The binder covered a surface of cytokinin riboside 5'-monophosphate phosphoribohydrolase made up of a partly hydrophobic strand, the charged loop leading into it, and the helices on either side.

Target sequence: MRRVCVFCGSAAGARPDYAREAEALGRAIAARGMGLVFGGGAVGLMGIVARAAQAAGAPVTGIIPHGLVAREAGARDLADLRIVDSMHERKALMAELSDGFVVLPGGFGTLEEAVEALTWLQLGIHRKGVVFVNTLGFWSRQMAMLDHMVAEGLLRAEMRPMAMLAPDAEAALDALAAFVPPEVPRWLRPGEA

Starting sequence of the 63-residue minibinder: GMKTWRVRLRQGKRAQTITVPKPYGEPPTDDEVAEWALAAFRAAAEDPALKTGPVDIEVERLN

Predicted starting complex, target first:
Amino acid sequence: MRRVCVFCGSAAGARPDYAREAEALGRAIAARGMGLVFGGGAVGLMGIVARAAQAAGAPVTGIIPHGLVAREAGARDLADLRIVDSMHERKALMAELSDGFVVLPGGFGTLEEAVEALTWLQLGIHRKGVVFVNTLGFWSRQMAMLDHMVAEGLLRAEMRPMAMLAPDAEAALDALAAFVPPEVPRWLRPGEA
Amino acid sequence: GMKTWRVRLRQGKRAQTITVPKPYGEPPTDDEVAEWALAAFRAAAEDPALKTGPVDIEVERLN
């Protein structure tokens, strides 16, 4: 596993634990000799993970739509910053460059990115793992909602394990390294969605 | 396929290379690419004085 994509909030959140775990993830990526792929912004948890990875010597690739530069404040002087035309192109390129996904706490944008990555895995568009870092139980209610979707017959039981949950950054990276994609029919290739 | 631009920006001691990939659809012009890269370069500056002023910009199509 060479590059890990991180989805996370553009804010730091209500508790210092969120920032602490983002820093730990950035350092862990570097310590394992991996690169970071992220949304290219300087704000919130997004900026924290990127600065920590870069300071620890990891290659860092940021991908930001030109229309979001003012809002997200573009990451400071990244050696590998890529500007794309849209959120769709951002997500597609982030996935293309990455061997797995780690999801830190965040809002709608984080959730949307994570669910798209899970949907692409379900459809066989990619075979890359998705792991949620459950800092202070942040994702526990989402996991319960996914379990409810299975119980109601709207999410297949064999697909539920695709949404992996880890207590911290190190456990998340271990889970990605051990991930074996479930066997699914392949309907589309990446970029065909 | 994919159209890609490389933009090199310099302002004093600051230098950055920004890539603009466009996998499909109507490609941007070189001027639009330069404008997008310049906005990102200025937004990233920590020193407010560097958010304005002249920036040396070189735009190169890679394909």

All structures here were computed, so every effect on binding is a prediction and not a measurement.

At the start, the binder's second strand paired with the target's strand through backbone hydrogen bonds from Thr19 to Leu81 and Ile83. The binder's first helix lay alongside, with Trp36 against the target's His66 and Ile83. Each round altered the parent, meaning the best design so far.

Round 1 combined K22L and A40Y, after which the target was predicted to be bound less well than by the parent. The binder's Lys22 had formed salt bridges with the target's Asp85 and Glu89, whereas leucine only rested against Val84 and Asp85. On the binder's helix, Ala40 had touched the target's Val69, and tyrosine also reached Ile64, Ala73 and Leu81. The extra contact may not have repaid the lost charge pairing, but the two effects could not be separated.

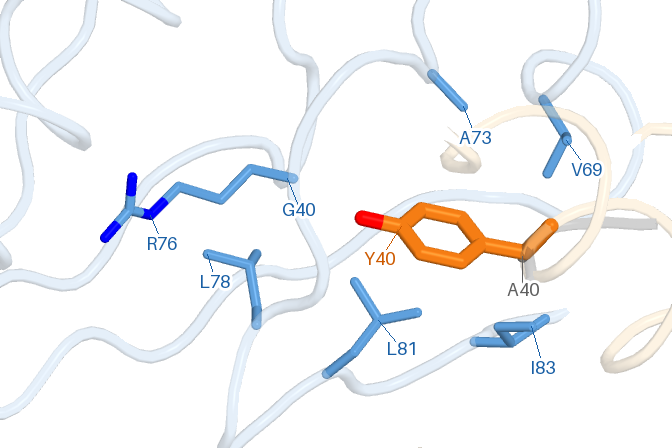
A40Y near the target's Val69, Ala73 and Leu81, with the old side chain gray, the new one orange and target residues blue. Throughout, dashed lines are the polar contacts of just the one model drawn; the text goes by what most predictions agree on, which may be fewer bonds.

In round 2, the binder carrying K22R showed a predicted loss of affinity compared with the parent. Arginine kept the positive charge, yet made no lasting contact with the target, and the binder's Tyr24 lost its hydrogen bond to the target's His88. Charge alone was evidently not enough; lysine's shape probably fitted better between the two acids.

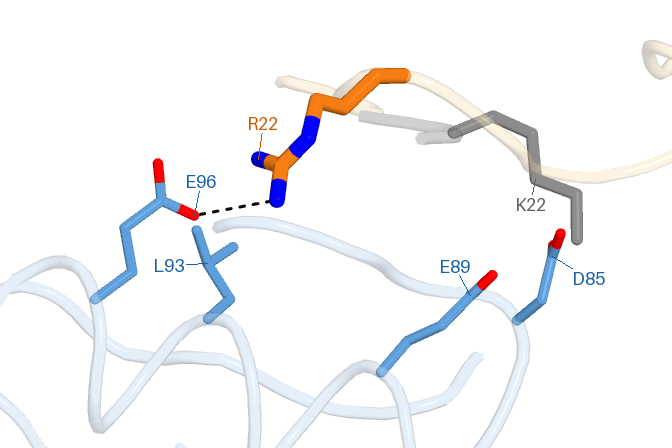
K22R with the target's Asp85, Glu89, Leu93 and Glu96.

In round 3, Q16D with A39N greatly weakened the modelled association. The binder's Gln16, on the pairing strand, had hydrogen-bonded to the backbone of the target's Leu78, while Ala39, on the helix, had only grazed Val69. The variant could not be placed reliably on the target, so its contacts were unknown. Aspartate is shorter than glutamine and has no amide hydrogen to donate, which may have mattered, though Asn39 could also have contributed.

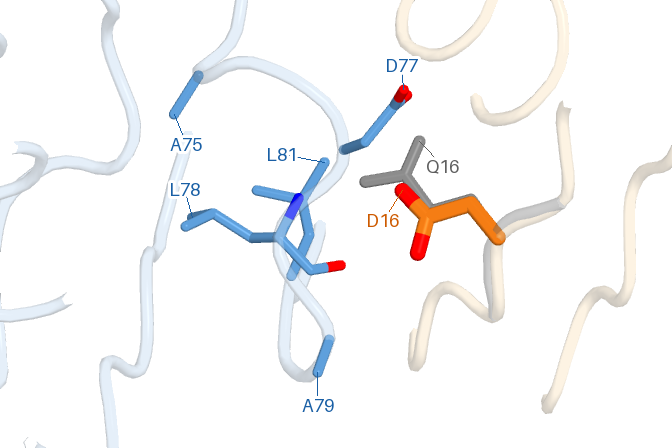
Q16D near the target's Asp77, Leu78 and Ala79, with the variant superimposed on the parent's pose.

Round 4 tried A44L, which was classed as affinity-reducing in the prediction. The binder's Ala44, on the first helix, had lightly brushed the target loop from Gly74 to Asp77. Leucine lay against Val69, Gly74 and Arg76 and made a backbone hydrogen bond to Arg76. However, the binder's Gln16 and Tyr24 both lost their hydrogen bonds, suggesting that making room for leucine disturbed the wider fit.

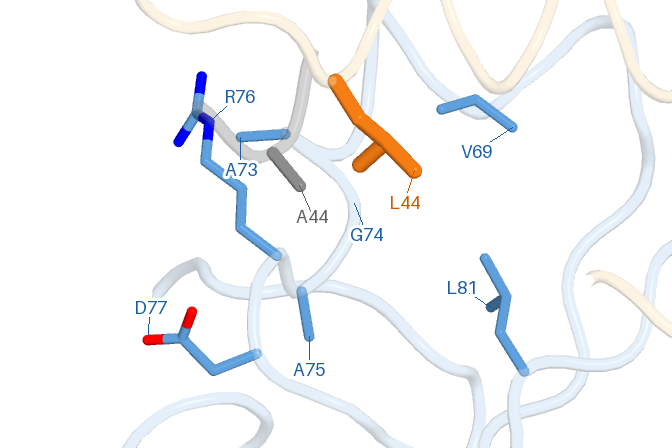
A44L beside the target's Val69, Gly74 and Arg76.

Following Q16L in round 5, the target was expected to be bound far less well. Leucine's side chain could not replace the hydrogen bond to the target's Leu78 backbone, and again no trustworthy pose emerged. This single change showed that position 16 mattered in itself, probably because the loop needed a long, polar hydrogen-bonding partner.

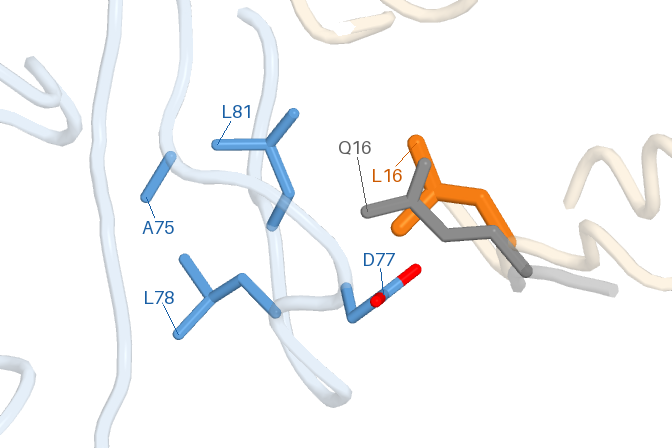
Q16L near the target's Ala75, Asp77, Leu78 and Leu81.

In round 6, the binder carrying I18A and A44S showed a large predicted loss of affinity. The binder's Ile18 had covered the target's Leu81 and Ile83, but alanine reached only Leu81. Ser44 gained backbone hydrogen bonds with the target's Gly74 and Arg76 and a hydrogen bond to Asp77, while the binder's Lys22 lost both salt bridges. Thinner hydrophobic cover over the strand was a plausible cause, although neither change was tested alone.

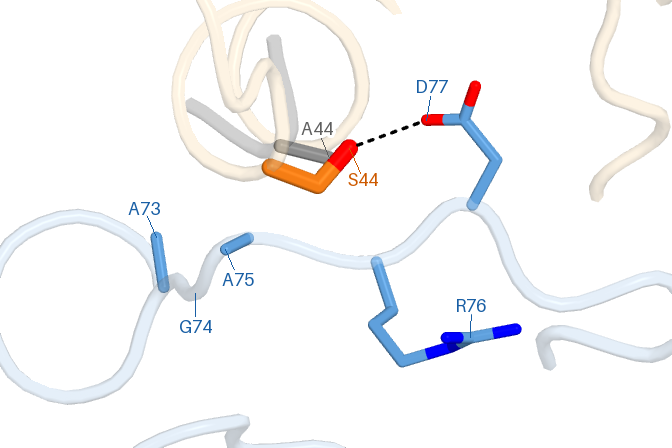
A44S beside the target loop from Ala73 to Asp77.

In round 7, L50E strengthened the modelled association relative to the parent. Leu50, in the binder's second helix, had made no persistent target contact; glutamate formed a salt bridge with the target's Arg76. The binder's Tyr24 also gained a backbone hydrogen bond to Glu89. The new charge pair seemed to help outweigh two apparent costs: Lys22 lost its salt bridges, and the binder's Arg14 now lay close to the equally positive Arg76. This variant became the parent.

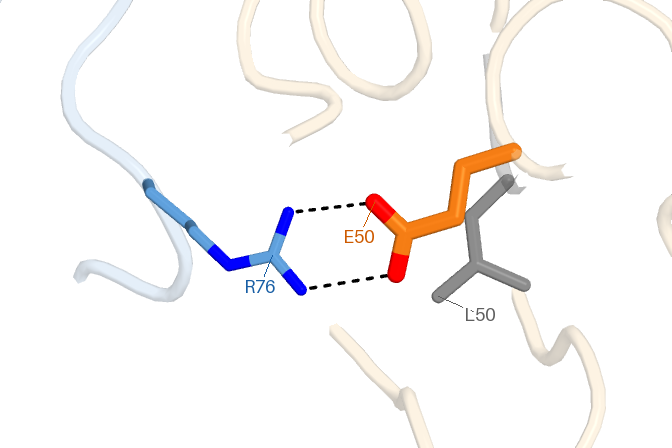
L50E with the target's Arg76.

Round 8 paired P21L with R61L, and the prediction classed the pair as affinity-enhancing. Pro21, on the binder's pairing strand, had touched the target's Val84. Leucine lay against Arg82 and Leu93 and formed a backbone hydrogen bond with Ile83. Unlike proline, leucine has a backbone NH, which suits an extension of strand pairing. The binder's Lys22 also regained its salt bridge to Asp85. Position 61, on the binder's third strand, had no regular target contact before or after, so P21L was the likelier contributor, though it was not isolated. Both changes were carried forward.

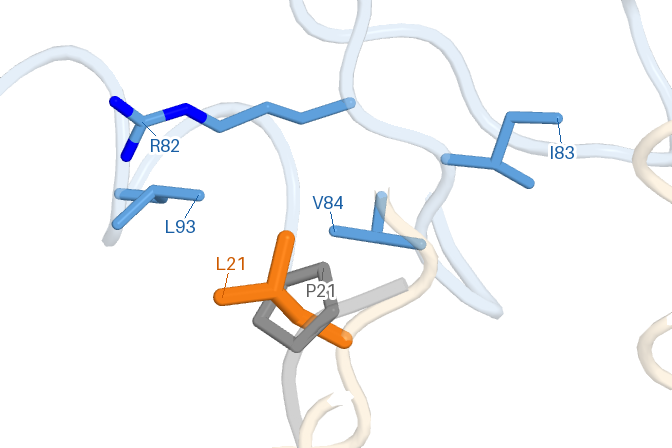
P21L with the target's Arg82, Ile83, Val84 and Leu93.

Following A15K in round 9, the target was predicted to be bound about as well as by the parent. The binder's Ala15, on the pairing strand, had no sustained target contact, and lysine only skimmed the target's Asp77. A positive charge near an acid apparently added little without a salt bridge, and the parent was kept.

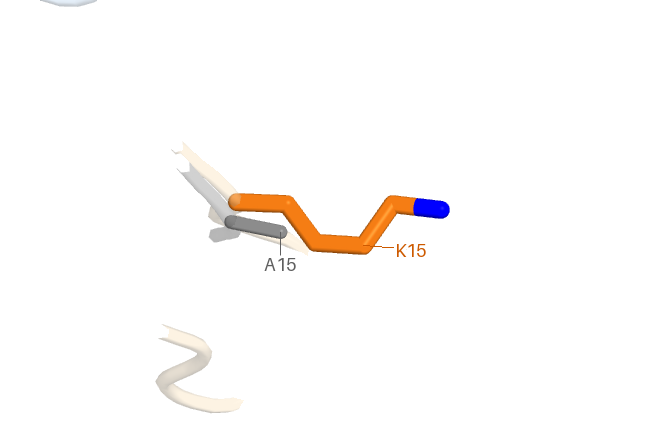
A15K on the binder, with no target residue near enough to be drawn.

Round 10 returned to A44L, and this binder showed a large predicted loss of affinity against the current parent. Here Ala44 already touched the target's Arg76 and made a backbone hydrogen bond to it. Leucine kept both and added Val69 and Gly74, but the binder's Gln16 again lost its bond to Leu78, and Ile18 lost contact with Leu81. As in round 4, local gains seemed to come at the expense of the pairing strand.

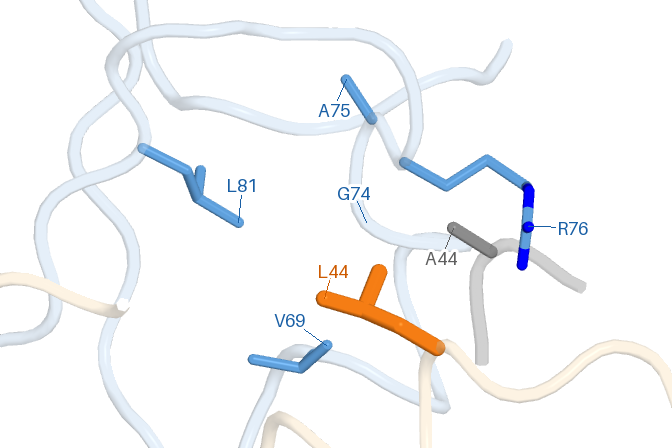
A44L among the target's Val69, Gly74, Arg76 and Leu81.

In round 11, R14W with A44Q weakened the modelled association. On the binder's pairing strand, tryptophan kept Arg14's contact with the target's Arg76 without the like charge. Gln44 touched Gly74 and Arg76 but lacked alanine's backbone hydrogen bond. The binder's Gln16 lost its bond to Leu78, and Glu46 lost its hold on Arg76. This fitted the idea of limited room at position 44, though tryptophan may have shared the blame.

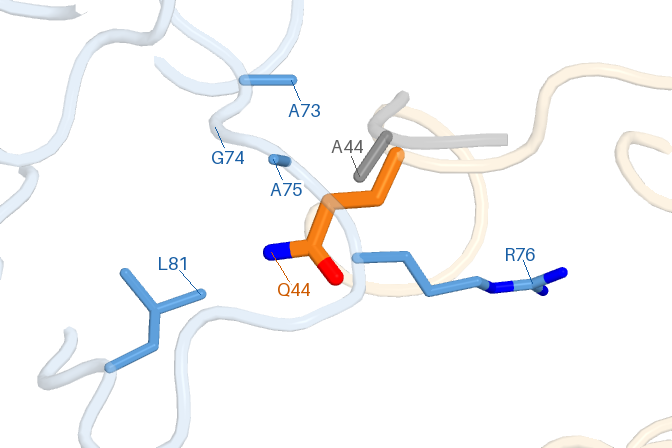
A44Q beside the target's Gly74, Ala75 and Arg76.

Round 12 tested E46K, which was classed as roughly affinity-neutral in the prediction. Glu46, in a binder loop, had lain against the target's Arg76 and formed a salt bridge with it. Lysine kept the contact but put two positive charges together. The contacts did not explain why this cost so little, though exposed salt bridges often contribute only modestly. The parent was retained.

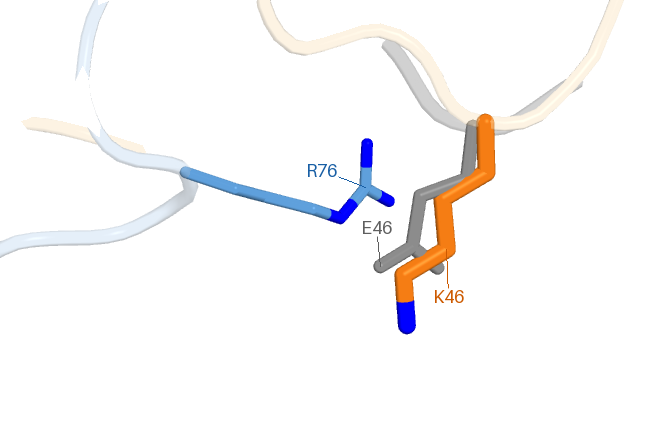
E46K with the target's Arg76.

Following R14E in round 13, the target was expected to be bound about as well as before. Glutamate removed the like charge beside the target's Arg76 but hardly reached that residue. The binder's Gln16 exchanged its hydrogen bond to the Leu78 backbone for one to the Ala75 backbone, and Leu21 lost contact with Leu93. Gains and losses may have cancelled, and the change was not kept.

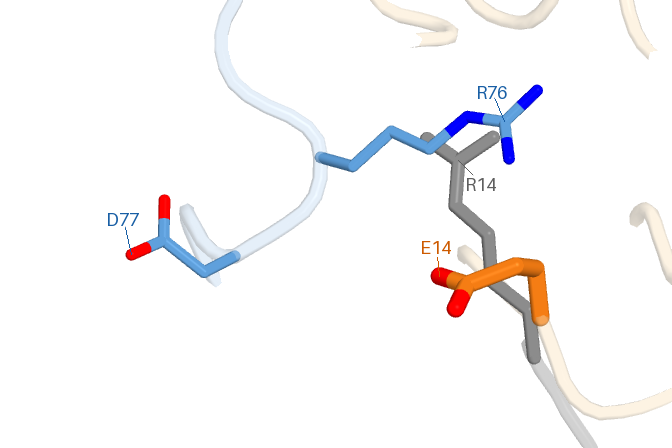
R14E near the target's Arg76 and Asp77.

In round 14, the binder carrying A37M and A39L showed a large predicted loss of affinity. These alanines on the binder's first helix had only grazed the target's Ile83 and Val69, respectively. The variant adopted a different pose, with Met37 against Leu81 and Leu39 just reaching Ala70. One or both larger side chains may have kept the helix from sitting as before.

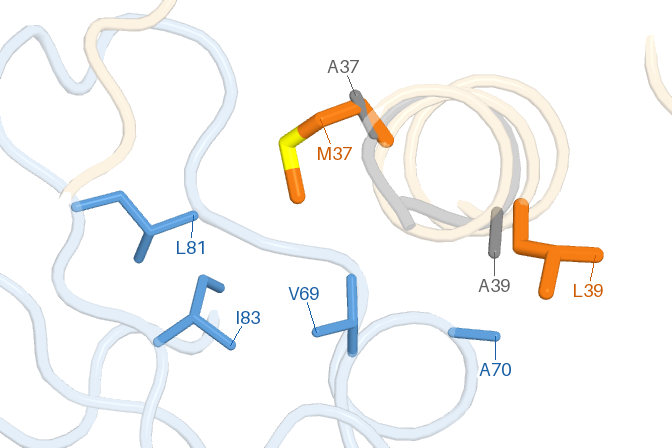
A37M and A39L near the target's Val69, Ala70, Leu81 and Ile83, with the parent superimposed on the variant's pose.

In round 15, M2R with P23L strengthened the modelled association. Met2, near the binder's amino terminus, had no stable target contact, whereas arginine formed a salt bridge with the target's Glu96. In the loop after the pairing strand, Pro23 had touched the target's Glu89; leucine kept that contact, reached Leu93 and added a backbone hydrogen bond to Glu89. The binder's Tyr24 also regained contact with His88 and its backbone bond to Glu89. Either change could have produced the gain, and both were kept.

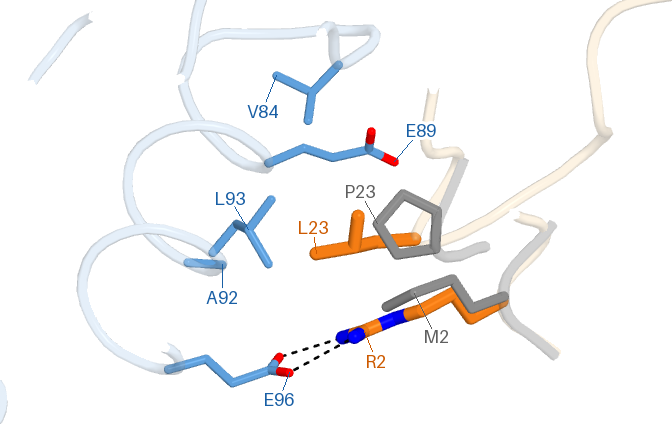
P23L and M2R with the target's Glu89, Ala92, Leu93 and Glu96.

That variant was the best overall, carrying M2R, P21L, P23L, L50E and R61L. It was predicted to bind far better than the starting design, with a confidently modelled interface.

Final sequence: GRKTWRVRLRQGKRAQTITVLKLYGEPPTDDEVAEWALAAFRAAAEDPAEKTGPVDIEVELLN

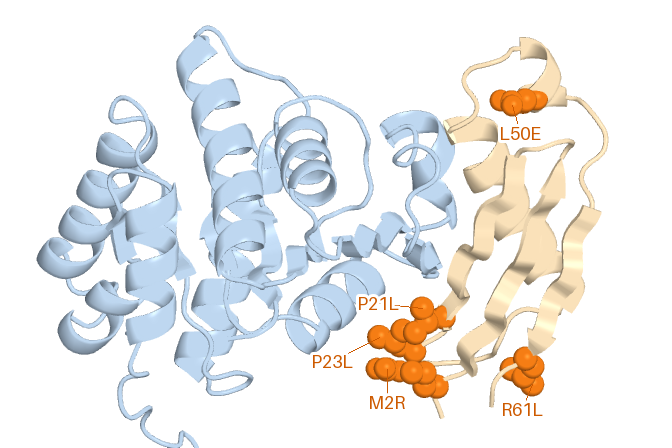
The final complex, with the target pale blue, the binder pale orange and the side chains that differ from the start as orange spheres.

For this target, the predictions favored a binder strand paired with the target's Leu81 and Ile83 through the backbone at positions 19 and 21, with hydrophobic cover from the binder's Ile18 and Trp36. They favored glutamine at binder position 16 for the loop backbone, and leucines at 21 and 23 against the target's Leu93, although each leucine arrived with another change. The target's acids were best matched by Lys22 for Asp85 and Glu89 and by Arg2 for Glu96. Glutamate at binder position 50 was favored too, though its salt bridge to Arg76 was not evident in the final model, while charge at 14, 15 and 46 mattered little. The predictions argued against replacing Gln16 or Lys22, against leucine at 44 and, less certainly, against shrinking Ile18 or enlarging the helix alanines at 37, 39 and 40.